Designing a minibinder against MutT

The target is the 8-oxo-dGTP pyrophosphatase MutT from Actinomycetes, a member of the NUDIX family. Its site consists of an exposed strand and the neighboring loops, and the binder is a 67-residue miniprotein. All structures and binding effects here are computed, not measured.

Target sequence: MNDNVAQMAHATPVPSAGVLCFNSVGHLLLVNPTYKPGWNLPGGRVDQGEAPRQAAVREVREELGLDLDLSIGLEPLVVAWVAGPSARVLFLFDAGELTAGQQASIRLQASELGAYAFYPIADIDTTIAPPGLLQVLRLALAARASGRPSYIEVSA

Starting binder: DEPADYRITVRRKGRPSAPTIIAPRKYLEQLQQMMREGRILPAADVDLRLEGLDEQVGDYTVRIERI

The two are predicted to dock like this:
């Protein structure tokens, strides 16, 4: 059987990883990309040859200058299938509370990020984050509180 | 002088806590423009480049300090 026919039959979603980081009072770390409006989670696309958790660690190092320790967590919270003409799959991980030293060490990747912020959870709505992200983020926060990871399918 | 970061606190009336935004001086004008355009809150024309600013803007208080 010709593999080219099978290729047309299979989904090839683009995987991405995002990370939830908190300060000592439970505010969520968001970043402001220079190339698009609003606030987003630190993270990015999964590169060839790496798993989503590895991508999360790499993106946080690149974007924030922080080295997350995989041995101390980075627990999965949500896997989201984002339907659309260019399907995506998003993995959200829990990095937990950043130490004061980690927060003081944050250095933004200036080519991609202009600012970062710690937002109270109650302040995160559609005025600061895209609706699609907000939906998945709320599930990630619920998963974090319950200790039970979630899977969801959303529309782009 | 060494480049400095700024802490911008945007407190909405009636909220128990406020977001804290960290940005270098060179990005303050971009943040200010985004506020003016309503892309981040408060949706207002706030001069973020004024050190020590503590300004009431509608339902918000915007405070900026060098760190």

In the starting model, the binder's second strand pairs with the target's strand through backbone hydrogen bonds, T20 to target F118 and I22 to target Y116. Its first helix lies near target N32 and A115. Each mutant is compared with the reference, the best design up to that point, and replacements are always in the binder.

Q: Binder I21 rests against target W39 and A117, and P24 grazes target G114. What follows from I to Q at position 21 with P to T at position 24?

A: Predicted affinity is far lower. T24 forms a backbone hydrogen bond to G114, but Q21 keeps only W39, the pose shifts, and the binder loses its T20 strand bond and R15 salt bridge. A polar amide may suit this hydrophobic patch poorly, though losing the rigid proline could also matter.

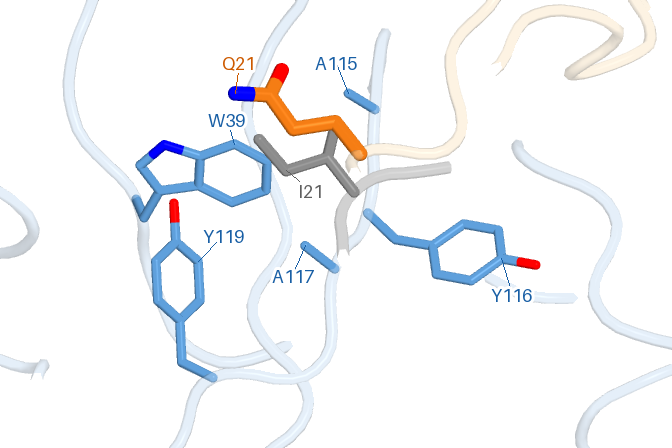
I to Q at position 21, with the old side chain gray, the new one orange, and target residues including W39 and A117 blue. Dashes in these pictures mark polar contacts in a single prediction; the discussion ignores those that don't recur across predictions.

Q: Binder Y27 hydrogen-bonds to target N32 and lies against T34, G114 and A115, while L31 also touches A115. How does Y to E at position 27 fare with L to Q at position 31?

A: The mutant scores far below the reference, and no reliable placement is found. Stripping hydrophobic surface from this helix face probably unseats it.

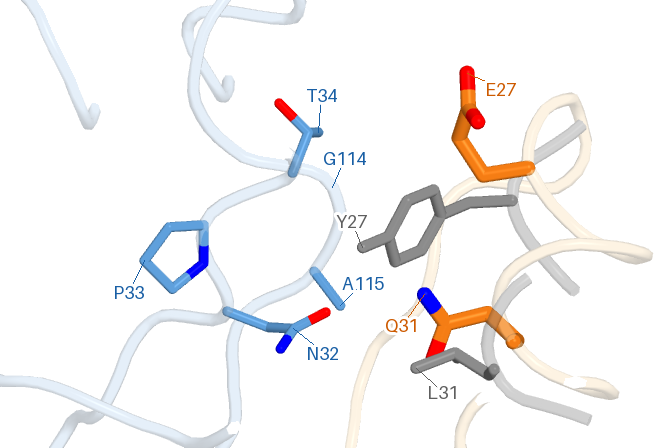
Y to E at position 27 and L to Q at position 31, overlaid on the earlier pose near target N32, G114 and A115.

Q: Binder A18 skims target H27, F118 and P120, Y27 bonds to target N32, and I40 touches target W39. What about A to L at position 18, Y to F at position 27 and I to L at position 40?

A: The combination is predicted to be severely damaging, and its pose is uncertain. Phenylalanine lacks tyrosine's hydrogen-bonding hydroxyl, but either leucine could share the blame.

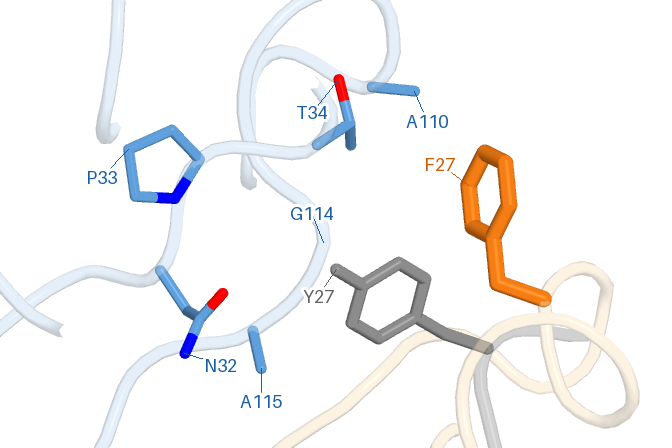
Y to F at position 27, beside target N32, T34 and A115.

Q: Binder K26 and Q30, both helical, have no lasting target contact. What comes of K to Y at position 26 and Q to R at position 30?

A: Predicted affinity is higher, and this mutant becomes the reference. Y26 brushes target A110, and R30 reaches toward target T34, K36 and P37. The larger side chains may extend the interface, although such light contacts explain little.

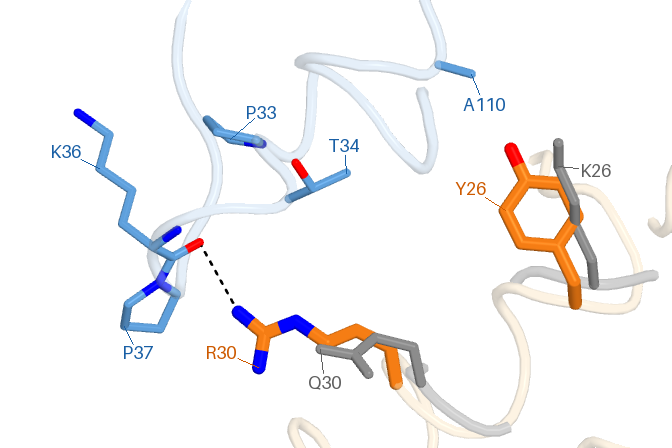
K to Y at position 26 and Q to R at position 30, with target A110, T34, K36 and P37.

Q: Binder Y27 still bonds to target N32 and covers G114 and A115. What does Y to E at position 27 do alone?

A: It is predicted to be damaging. E27 touches only G114, although binder R30 picks up a hydrogen bond to N32. Glutamate apparently cannot stand in for the ring's broad contact.

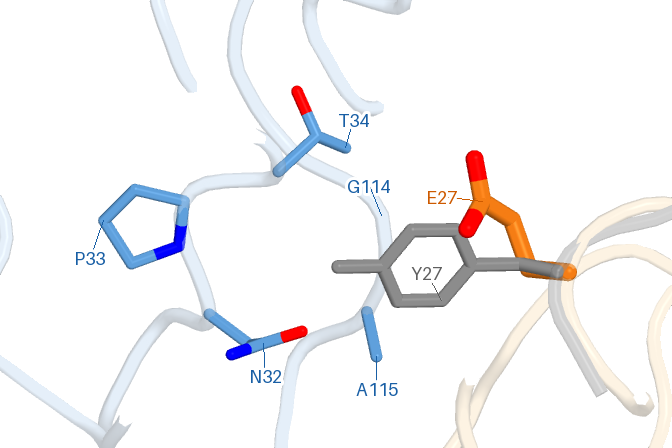
Y to E at position 27, near target N32, G114 and A115.

Q: Binder R15 forms a salt bridge with target D123, and G38 just reaches target T127. How do R to N at position 15 and G to A at position 38 compare?

A: This pair scores below the reference. N15 holds D123 by a hydrogen bond and A38 still grazes T127. Binder Y27 and R30 gain bonds to the target backbone, but binder R39 leaves target P37. Losing the charge or constraining a glycine loop might be responsible.

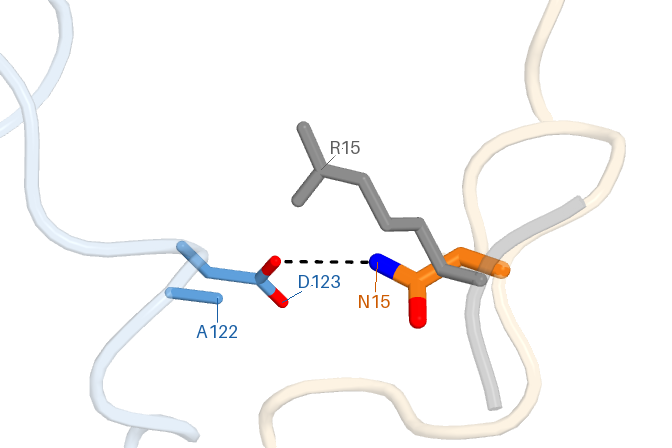
R to N at position 15, with target A122 and D123.

Q: Binder A18 lightly touches target H27 and P120, and L31 lightly touches target N32 and A115. What happens with A to H at position 18 and L to E at position 31?

A: Predicted affinity is much lower, with no dependable pose. A charge beside the small, nonpolar A115 may be costly, or histidine may crowd the loop.

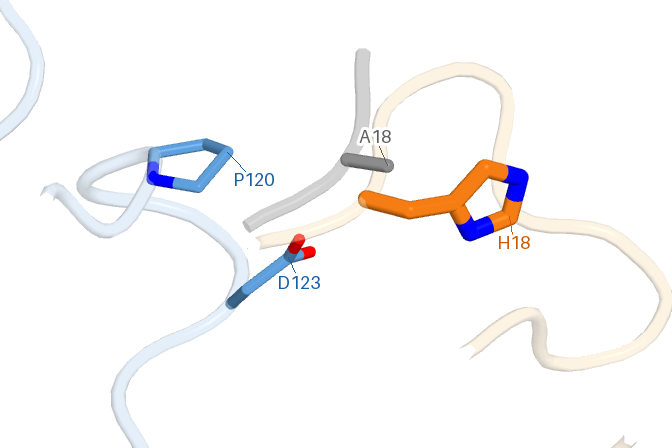
A to H at position 18, with target P120 and D123.

Q: Binder D5, in the first strand, has no regular contact with the target. Does D to I at position 5 matter?

A: It is predicted to be advantageous and is carried forward. I5 makes no steady contact either, so the interface offers no explanation. Isoleucine suits strands better than aspartate and may stabilize the binder's fold.

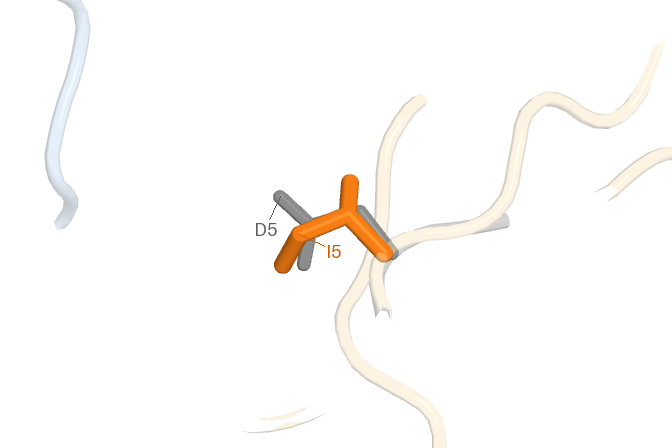
D to I at position 5, with no target residue near enough to draw.

Q: Binder Y27 and M34 both touch target N32, while E55 has no lasting contact. What results from Y to N at position 27, M to Q at position 34 and E to R at position 55?

A: The mutant scores below the reference. Q34 hydrogen-bonds to target N32 and the G38 backbone and touches P37, while R55 stays unengaged. N27 bonds to the target's G114 backbone but gives up N32, T34 and A115, plausibly the main cost.

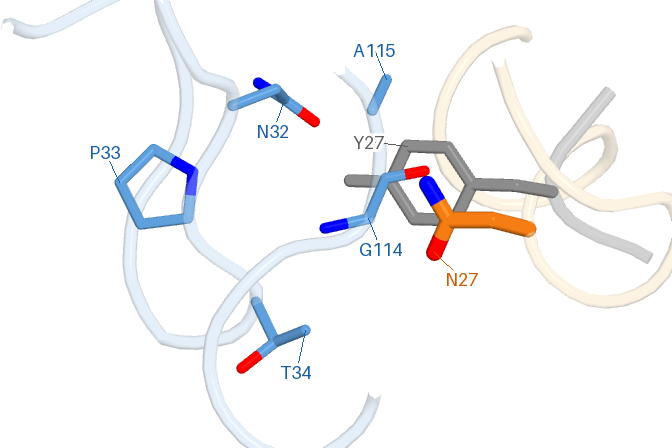
Y to N at position 27, beside target N32, G114 and A115.

Q: Binder P24 skims target G114, and Y26 skims target A110. What is the effect of P to D at position 24 with Y to A at position 26?

A: Predicted affinity is far lower. D24 bonds to G114 backbone to backbone, A26 loses touch, and the binder shifts, breaking the T20 strand bond and the bond from Y27 to target N32. As with threonine, the new backbone NH at position 24 may pull the strand out of place, though neither replacement is tested alone.

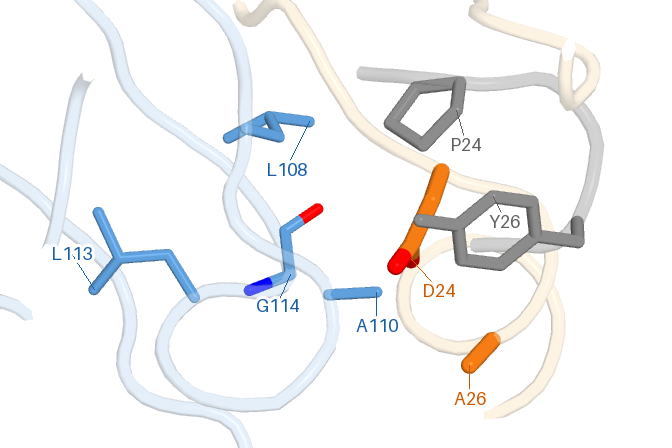
P to D at position 24 and Y to A at position 26, with target A110 and G114.

Q: With I5 now present, binder Y27 meets target N32, T34, G114 and A115. How does Y to E at position 27 fare here?

A: Predicted affinity is again lower. E27 retains only G114. Binder R30 bonds to N32 and I40 meets target W39, but these gains seemingly cannot make up for the ring.

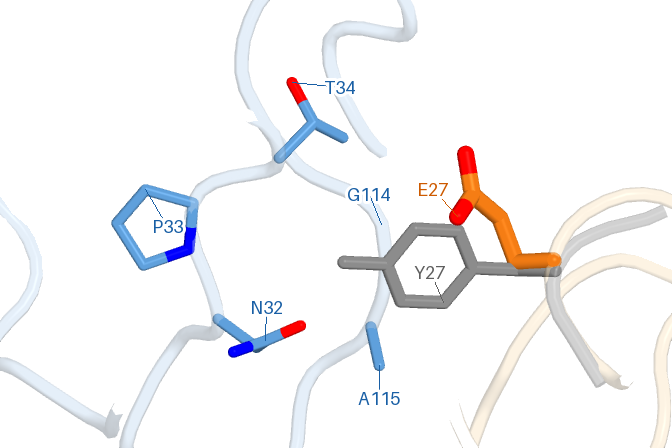
Y to E at position 27, with target N32, T34, G114 and A115.

Q: Binder R15 pairs with target D123, P19 rests on target Y119 and P120, and M34 touches target N32. What about R to S at position 15, P to L at position 19 and M to Q at position 34?

A: Together they are predicted to be advantageous, giving a new reference. S15 abandons the salt bridge, and L19 keeps Y119. Q34 bonds to target N32 and the G38 backbone and touches P37. Binder Y27 adds a bond to the target's P33 backbone, and I40 settles against target G38 and W39. Glutamine's amide seems well matched to this polar loop, but its share of the gain is unknown.

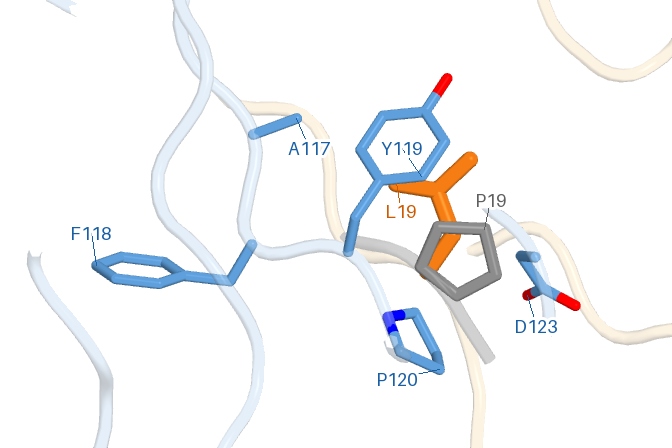
P to L at position 19, with target Y119 and P120.

Q: Binder S17 now only brushes target H27 and P120. What does S to A at position 17 do?

A: The replacement is predicted to be damaging, even though A17 sits more firmly against P120. The contacts do not explain this; perhaps serine's hydroxyl helps the loop hold its shape.

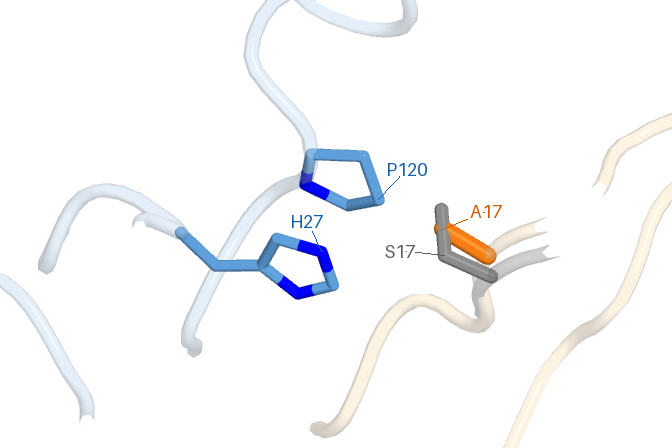
S to A at position 17, with target H27 and P120.

Q: Binder S17 and A18 both graze target H27 and P120. What follows from S to M at position 17 and A to T at position 18?

A: Predicted affinity is lower. M17 lies against both target residues, T18 makes a backbone hydrogen bond to H27, and binder L19 gains P120. Extra contact does not pay here, possibly because serine is again missing.

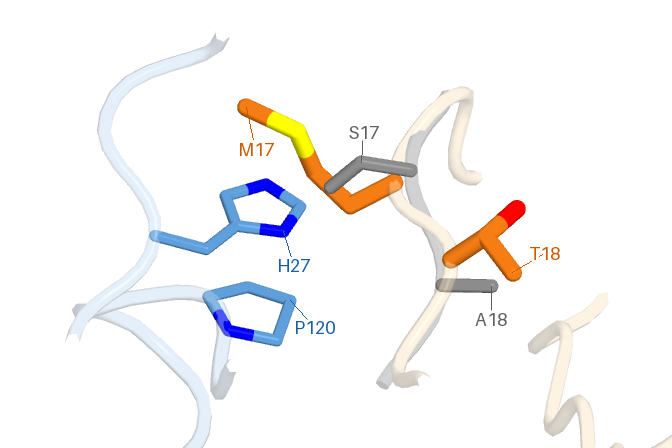
S to M at position 17 and A to T at position 18, with target H27 and P120.

Q: Binder L19 contacts target Y119, and L41 contacts target I128. How do L to M at position 19 and L to Y at position 41 perform?

A: They score far below the reference. M19 keeps Y119, whereas Y41 has no stable contact. The larger ring may not fit where leucine does, though methionine could contribute.

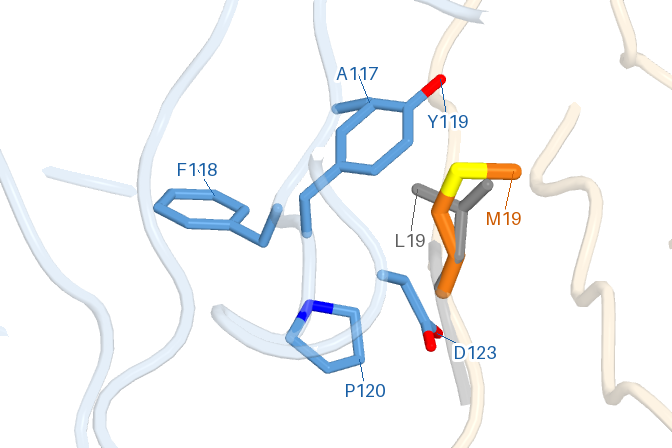
L to M at position 19, near target Y119 and P120.

Q: Binder Y27 bonds to target N32 and P33, and I40 lies against target G38 and W39. What comes of Y to G at position 27 and I to V at position 40?

A: Predicted affinity is lower. G27 only skims target G114, V40 keeps just W39, and binder L41 leaves target I128. Light or new contacts elsewhere, at binder L19, P24 and Y26, apparently do not offset the lost bulk.

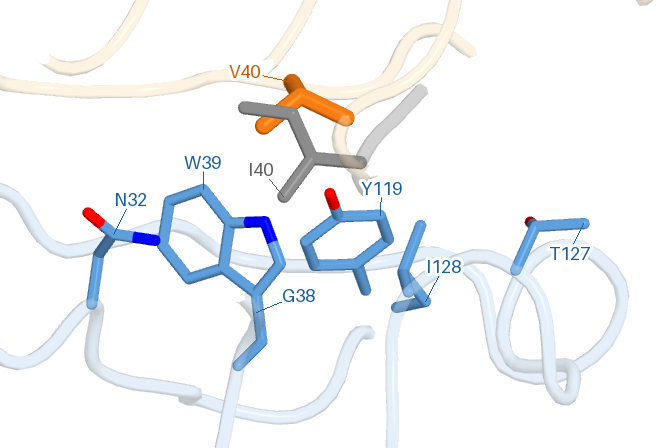
I to V at position 40, with target G38, W39 and I128.

Q: Binder A18 grazes target H27, F118 and P120, while Y27 and I40 hold the contacts just described. How do A to L at position 18, Y to F at position 27 and I to L at position 40 fare on this reference?

A: The set is again predicted to be severely damaging. F27 preserves the ring contacts but neither hydrogen bond, L18 touches the target only lightly, and L40 keeps W39 but loses G38. The hydroxyl may matter, but the leucines are suspects too, since glutamate alone at position 27 is less damaging in earlier references.

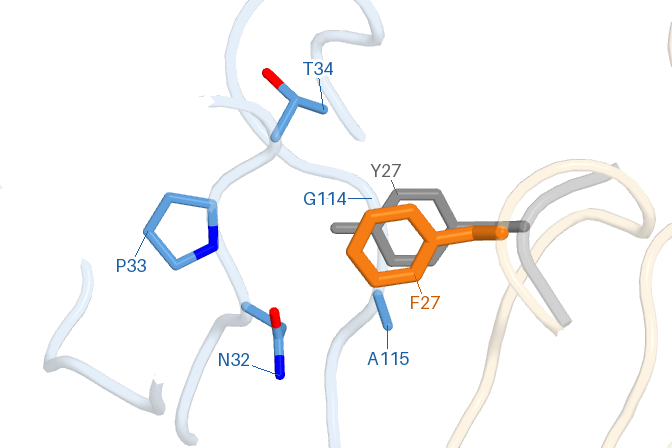
Y to F at position 27, with target N32, P33, G114 and A115.

The best design overall carries I5, S15, L19, Y26, R30 and Q34. Its predicted affinity is far higher than the start's, and its interface is modelled with confidence.

Final binder: DEPAIYRITVRRKGSPSALTIIAPRYYLERLQQQMREGRILPAADVDLRLEGLDEQVGDYTVRIERI

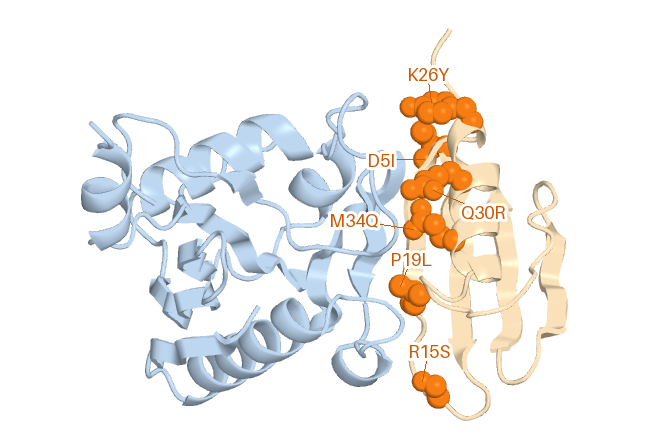
The final complex, with the target pale blue, the binder pale orange, and side chains that differ from the start as orange spheres.

What does this target want from a binder? The predictions favor a strand whose positions 20 and 22 pair with target F118 and Y116. Nonpolar side chains line it: binder L19 at target Y119, I21 at W39 and A117, and A23 at A115. On the helix, they favor tyrosine at position 27, offering both a ring and a hydroxyl, and leucine at position 31 beside target A115. Binder R30 and Q34 supply hydrogen-bond donors to the backbone at target K36 and G38. In the following loop, binder R39 rests on target P37, and the aliphatic I40 and L41 meet target W39 and I128.

Away from the main contacts, the predictions favor isoleucine at position 5 and serine at position 17, while the salt bridge to target D123 appears dispensable. They argue against glutamate at position 27 and, from combined replacements only, against polar residues at 21 or 31, larger ones at 18 or 41, and removing the proline at 24.